# Designing a minibinder for a bacterial AbiEii/AbiGii toxin family protein

How can a small protein cover greasy side chains on a surface that also carries many charges? Nonpolar groups benefit from burial, whereas charged groups need water or a partner. That problem arises at a mostly helical site on our target, a bacterial nucleotidyl transferase of the AbiEii/AbiGii toxin family.

Target sequence: MTNLERHEIFEIEVLEKLKKSGLLEPLVFGGGTMLRLCHELPRYSVDLDFWFIKTVEEDAHFSRLCQALAEHYEITDAATKYHTLLCEIRSPHYPRRLKIEIRRELEQETRDYYNRNRFTFLLDKLRFVDYAG

Starting binder, 66 residues: SRRRRIAFLLSEMQDLVRDLLREYPDNEEIREIAASFNEEISKAGPEQVVAVMEKHLKRLKEVVFR

Structure prediction before any mutation:
Amino acid sequence: MTNLERHEIFEIEVLEKLKKSGLLEPLVFGGGTMLRLCHELPRYSVDLDFWFIKTVEEDAHFSRLCQALAEHYEITDAATKYHTLLCEIRSPHYPRRLKIEIRRELEQETRDYYNRNRFTFLLDKLRFVDYAG
Amino acid sequence: SRRRRIAFLLSEMQDLVRDLLREYPDNEEIREIAASFNEEISKAGPEQVVAVMEKHLKRLKEVVFR
């Protein structure tokens, strides 16, 4: 299993933990993974990119997300910026750090992008369920 | 594990299906695909779950973005 394939498994593991904690509920998946899948770029992504789709206290939500990740991973970077929230984590079980970015602003046409991202994510990640064996 | 990853993705798909039914309450095709998905997934063994999910995701995507 390549380092990039191990990184995809890391992403799924992190997403699973965040979903179990309810932390994905106000977020939509987007960014480079969508570009990769829709435009036939290499299928391995490096980052988890999100947008807020629901109105929440964004900085408080991000703080809870970081706290949940810190229970399992080393936080190597965390930043609260005007337009983005960034958390970077490391695990001794995976060869690469994982960057999690959440954008505060959601542009127009958001419903179509939100749903398209969900289809693309599911179809892509279903191909990786067997790699961990 | 494989089982946990499938359970997570299945949960995400079930959330998507529920949201689509709410967003498109008058779309008979989406209702029919959702019903088919629920029936087939309830009968699917471990070897069929991924194929059932992939089949129905493709069907829903075609209807939503036609």

Every structure here is modelled, and every effect on binding comes from calculation rather than experiment.

The binder meets the target through its first and third helices. Each variant is built from the best design so far, called the reference, and compared with it. All changes are in the binder.

## Along the first helix

Does the L16Q variant represent an improvement in predicted binding?

Prediction: No, a regression. Binder L16, in the first helix, rests against target R118 and F119. With glutamine, the model cannot place the binder reliably. A polar amide is probably a poor substitute for leucine beside an aromatic ring and the hydrocarbon stem of an arginine. The starting design remains the reference.

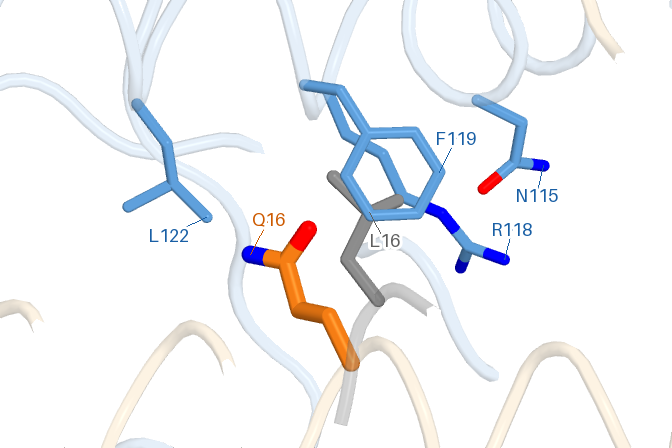
L16Q near target N115, R118, F119 and L122, with the old side chain gray, the new one orange and target residues blue. The close-ups each come from a single predicted structure, whose polar contacts are dashed; the description keeps to bonds found in a majority of the models.

If F8W were the only difference from the reference, would modelled binding remain the same?

Prediction: No, it would decrease. Binder F8 lies against target L15, E16, K19 and F121. Tryptophan leaves the binder's placement uncertain, so its contacts cannot be read. The larger ring may be hard to accommodate here, and the change is dropped.

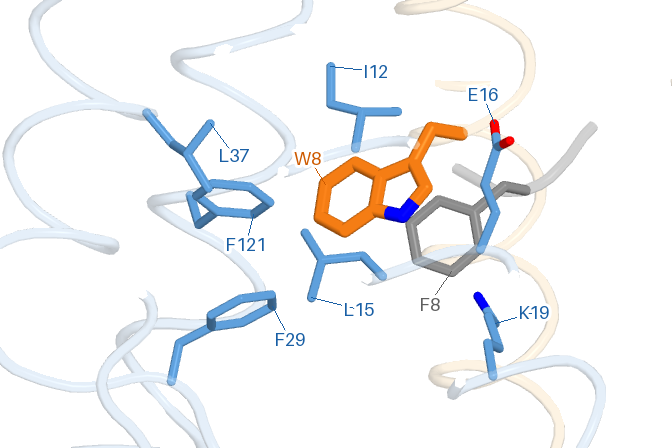
F8W with target I12, L15, E16, K19 and F121.

Is the R2E + F8L variant expected to outperform the reference at binding?

Prediction: No, it underperforms. Binder R2, at the start of the first helix, forms a salt bridge with target D130, and glutamate would set a negative charge near that aspartate. Leucine meanwhile removes the ring at binder position 8. No dependable arrangement emerges, and either change could be responsible. Neither is kept.

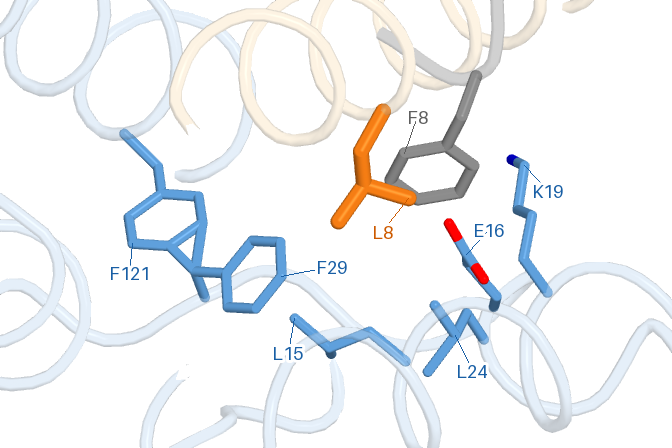
F8L, from the R2E + F8L variant, with target L15, E16, K19 and F121.

## Around target L126 and K19

Can you tell whether E54M improves or worsens computed binding?

Prediction: It improves it. Binder E54, in the third helix, only grazes target L123, L126 and R127. Methionine settles against target L126 and R127. Its flexible, nonpolar chain plausibly covers the leucine and the arginine stem better than a carboxylate can. E54M joins the reference.

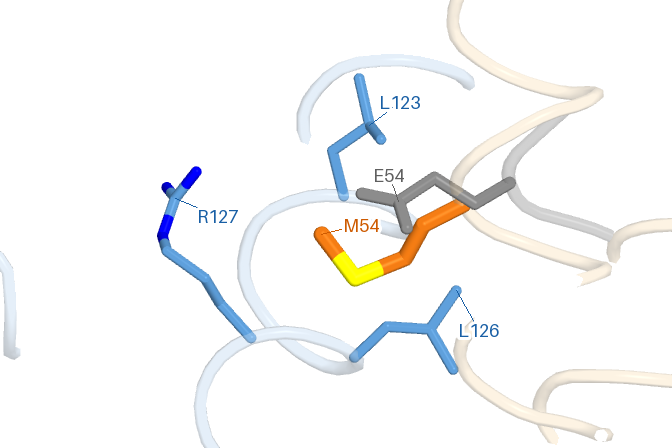
E54M with target L123, L126 and R127.

Would the L9S variant be predicted to bind better or worse than the reference?

Prediction: Much worse. Binder L9, in the first helix, nestles among target F121, L122, K125 and L126. With serine, the model finds no convincing fit. A small hydroxyl-bearing side chain would probably leave this greasy patch unfilled, and L9 stays.

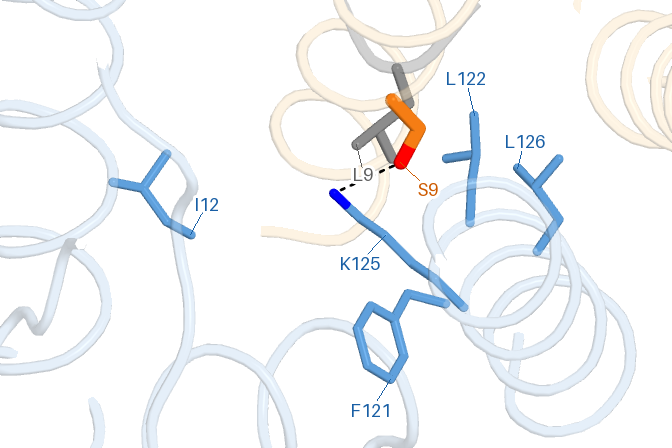
L9S with target F121, L122, K125 and L126.

Does the E12L variant represent an improvement in modelled binding?

Prediction: Yes, an improvement. Binder E12 lies along target K19 and forms a salt bridge with it. Leucine gives up the charge pair but still touches K19, and also reaches target F29 and L122. Nonpolar burial seems to be worth more here than the salt bridge.

Other contacts shift too. Binder F8 and L9 leave target F121, and L9 also leaves L122. Binder F8 gains target I12, and binder E23 pairs with target R118. E12L is carried forward.

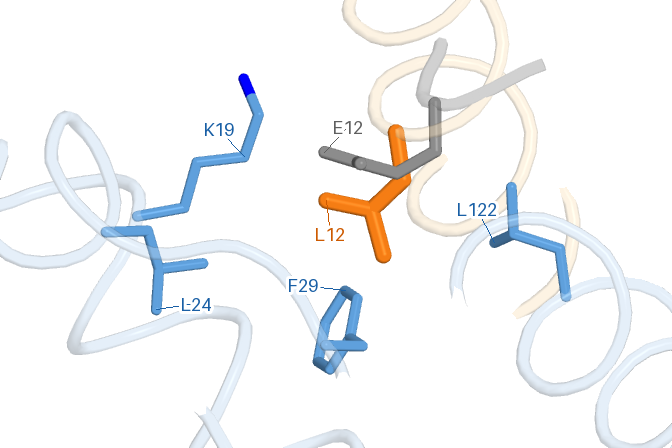
E12L with target K19, L24, F29 and L122.

If L16T + E23P were the only differences from the reference, would computed binding remain the same?

Prediction: No, it would decrease sharply. The pair removes binder L16 from target R118 and F119, along with the salt bridge from binder E23 to target R118. The resulting complex is too uncertain to interpret. Threonine is shorter and more polar than leucine, and proline tends to disrupt helices, so both are plausible causes. The pair is discarded.

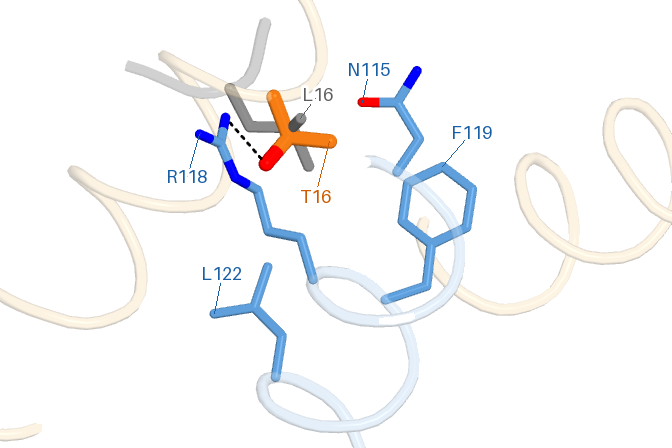
L16T, from the L16T + E23P variant, with target N115, R118, F119 and L122.

Is the D15W variant expected to outperform the reference at binding?

Prediction: No, it underperforms badly. Binder D15 forms a salt bridge with target K19. Tryptophan instead reaches target L24, L27, V28, F29 and F50, and hydrogen-bonds to the backbone of L27.

However, binder R5 loses target I9 and I12, and binder R2 loses target G133. The large ring appears to find its new site at the cost of displacing the start of the helix. D15 stays.

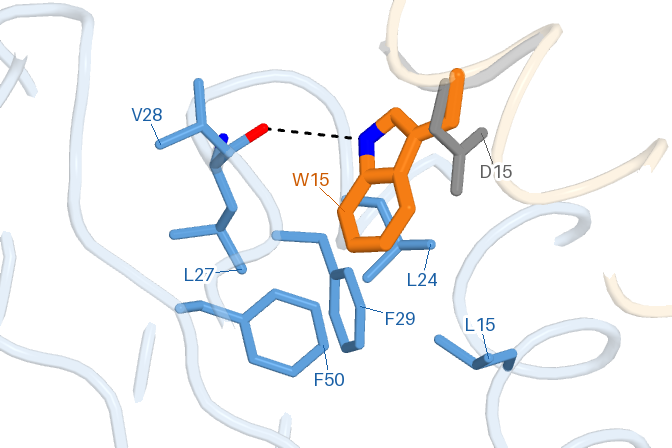
D15W with target L24, L27, V28, F29 and F50, the old binder superimposed on the new pose.

## Target V129, F119 and the helix bearing I12

Can you tell whether I6Y improves or worsens predicted binding?

Prediction: It worsens it greatly. Binder I6, early in the first helix, sits against target V129. Tyrosine makes no consistent contact with the target, although binder L57 gains target F119. A compact branched side chain probably matches the valine better than a long ring with a polar tip. I6 is retained.

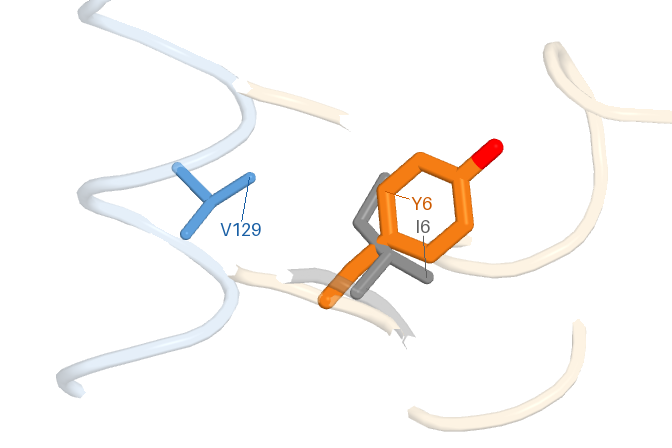
I6Y with target V129.

Would the L20I variant be expected to bind better or worse than the reference?

Prediction: Neither; about the same. At binder position 20, leucine and isoleucine both touch target F119. They share size and greasiness, and the contact seems indifferent to where the chain branches. The reference keeps L20.

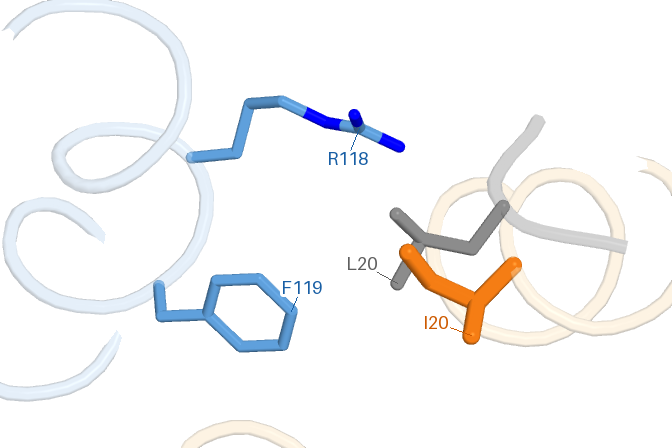
L20I with target R118 and F119.

Does the F8T + M13T variant represent an improvement in computed binding?

Prediction: Yes, a large improvement. Binder F8 touches target I12, L15, E16 and K19, and threonine keeps all but K19. Binder position 13 only brushes target L122, before and after. Elsewhere, binder L9 gains target V129 and binder R4 lies against target E16, though R4 also nears the like charge of target K20.

A smaller residue at position 8 may let the helix seat more snugly, but neither change is tried alone, so the credit belongs to the pair. Both enter the reference.

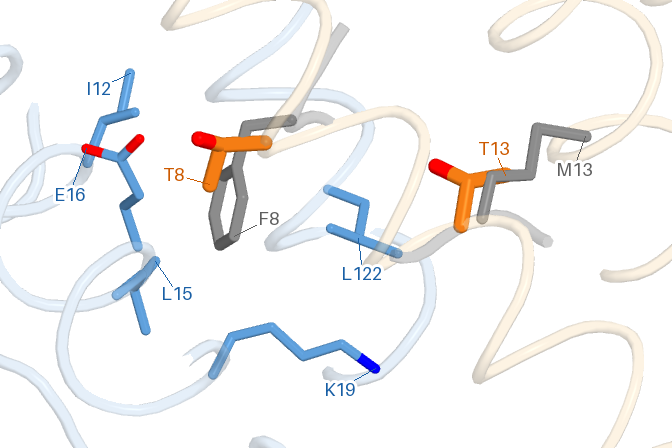
F8T + M13T with target I12, L15, E16, K19 and L122.

If R5Q + E47D were the only differences from the reference, would modelled binding remain the same?

Prediction: No, it would fall steeply. Binder R5 lies across target I9 and I12 and hydrogen-bonds to the backbone of target G133. Glutamine keeps the isoleucine contacts but loses that bond, and binder R2 slips off target V129. Binder position 47, in the third helix, has no lasting target contact with either acid.

The missing hydrogen bond is a plausible cause, although an indirect effect of E47D cannot be excluded. Neither change is kept.

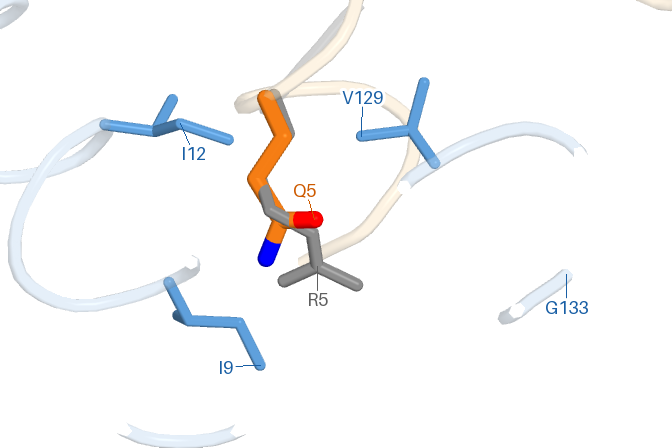
R5Q, from the R5Q + E47D variant, with target I9, I12, V129 and G133.

## Around target N115, K19 and the helix bearing K125

Is the F65M variant expected to outperform the reference at binding?

Prediction: No, they perform alike. Binder F65, at the end of the third helix, touches target N115, R116 and F119. Methionine keeps N115 and R116 while exchanging F119 for D112. An aromatic ring appears dispensable at this edge, but with no gain, F65 stays.

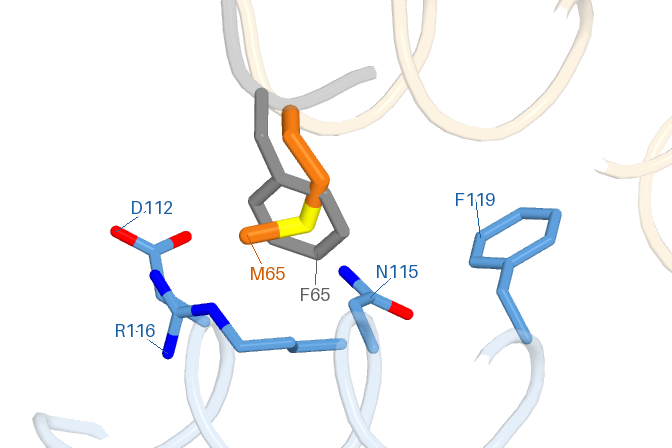
F65M with target D112, N115, R116 and F119.

Can you tell whether S11G improves or worsens computed binding?

Prediction: Neither; it looks neutral. Binder position 11 makes only glancing contact with target K19, as serine or glycine. Binder R18 moves away from the like charge of that lysine, without evident benefit. The serine side chain probably contributes little, and the reference is unchanged.

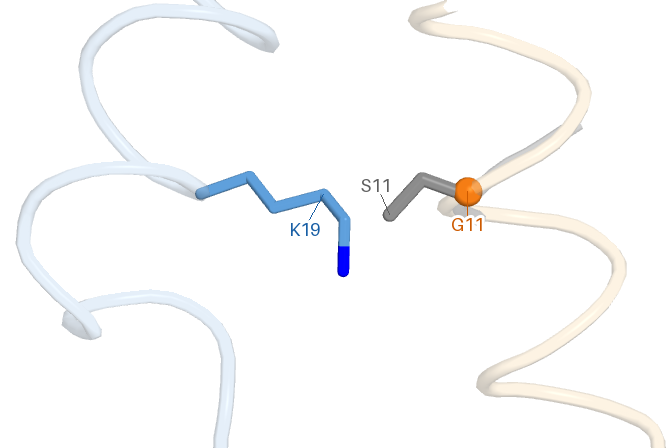
S11G with target K19.

Would the L9K variant be predicted to bind better or worse than the reference?

Prediction: Far worse. Binder L9 now rests against target K125, L126 and V129. With lysine, no trustworthy placement is found. Lysine would bring a positive charge into a largely nonpolar patch beside another lysine. Together with L9S, this suggests that the position needs a hydrophobic side chain, and L9 remains.

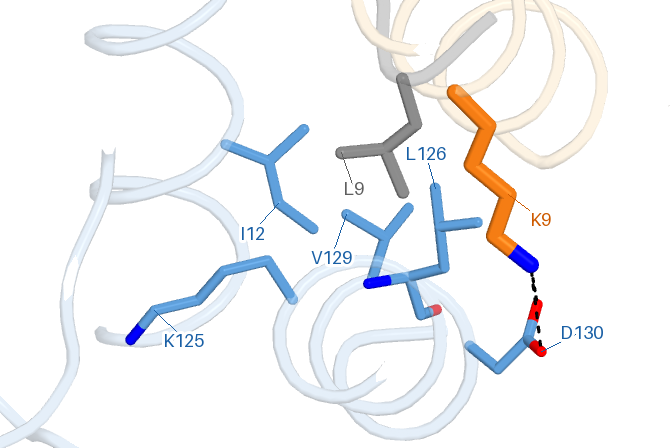
L9K with target I12, K125, L126, V129 and D130.

Does the R5L + T8Y variant represent an improvement in modelled binding?

Prediction: No, a large regression. Leucine at binder position 5 keeps target I12 but loses I9 and the hydrogen bond to G133. Tyrosine at binder position 8 touches target E16 and K19 and hydrogen-bonds to the backbone of L15, but gives up I12. Binder L9 also loses target V129, and binder L12 loses target L15.

The result fits both a useful arginine at position 5 and limited room at position 8, without separating the two. The pair is dropped.

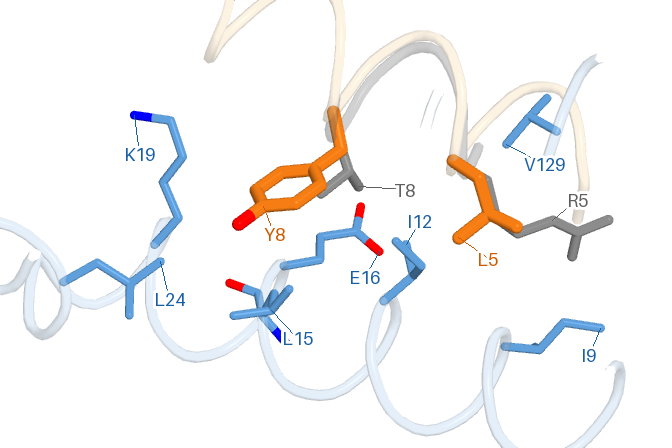
R5L + T8Y with target I9, I12, L15, E16, K19 and V129.

## The assembled interface

The best design overall carries F8T + E12L + M13T + E54M. It is predicted to bind far better than the starting design, and its interface is modelled with confidence.

Final sequence: SRRRRIATLLSLTQDLVRDLLREYPDNEEIREIAASFNEEISKAGPEQVVAVMMKHLKRLKEVVFR

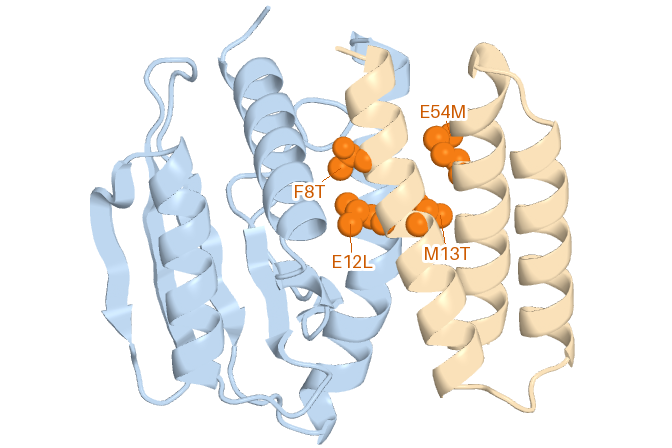
The final complex, with the target pale blue, the binder pale orange and side chains that differ from the start as orange spheres.

What does this target want from a binder? The predictions favor nonpolar cover for target F119, L122, L123, L126 and V129. Binder I6, L9 and L16 supply aliphatic side chains, supported by V50, M53 and L57 in the third helix. Leucine at binder position 12 and methionine at 54 are each preferred to glutamate.

Near target I12, the predictions favor threonine at binder position 8, tested only alongside T13, and arginine at 5, which reaches the backbone of target G133. The favored design also keeps salt bridges from binder R4, D15 and E23 to target E16, K19 and R118, respectively. Binder positions 11, 20 and 65 tolerate the changes tried.

The predictions argue against polar or charged replacements at binder positions 9 and 16, and against bulky rings at 6, 8 and 15, even when a ring finds new contacts of its own.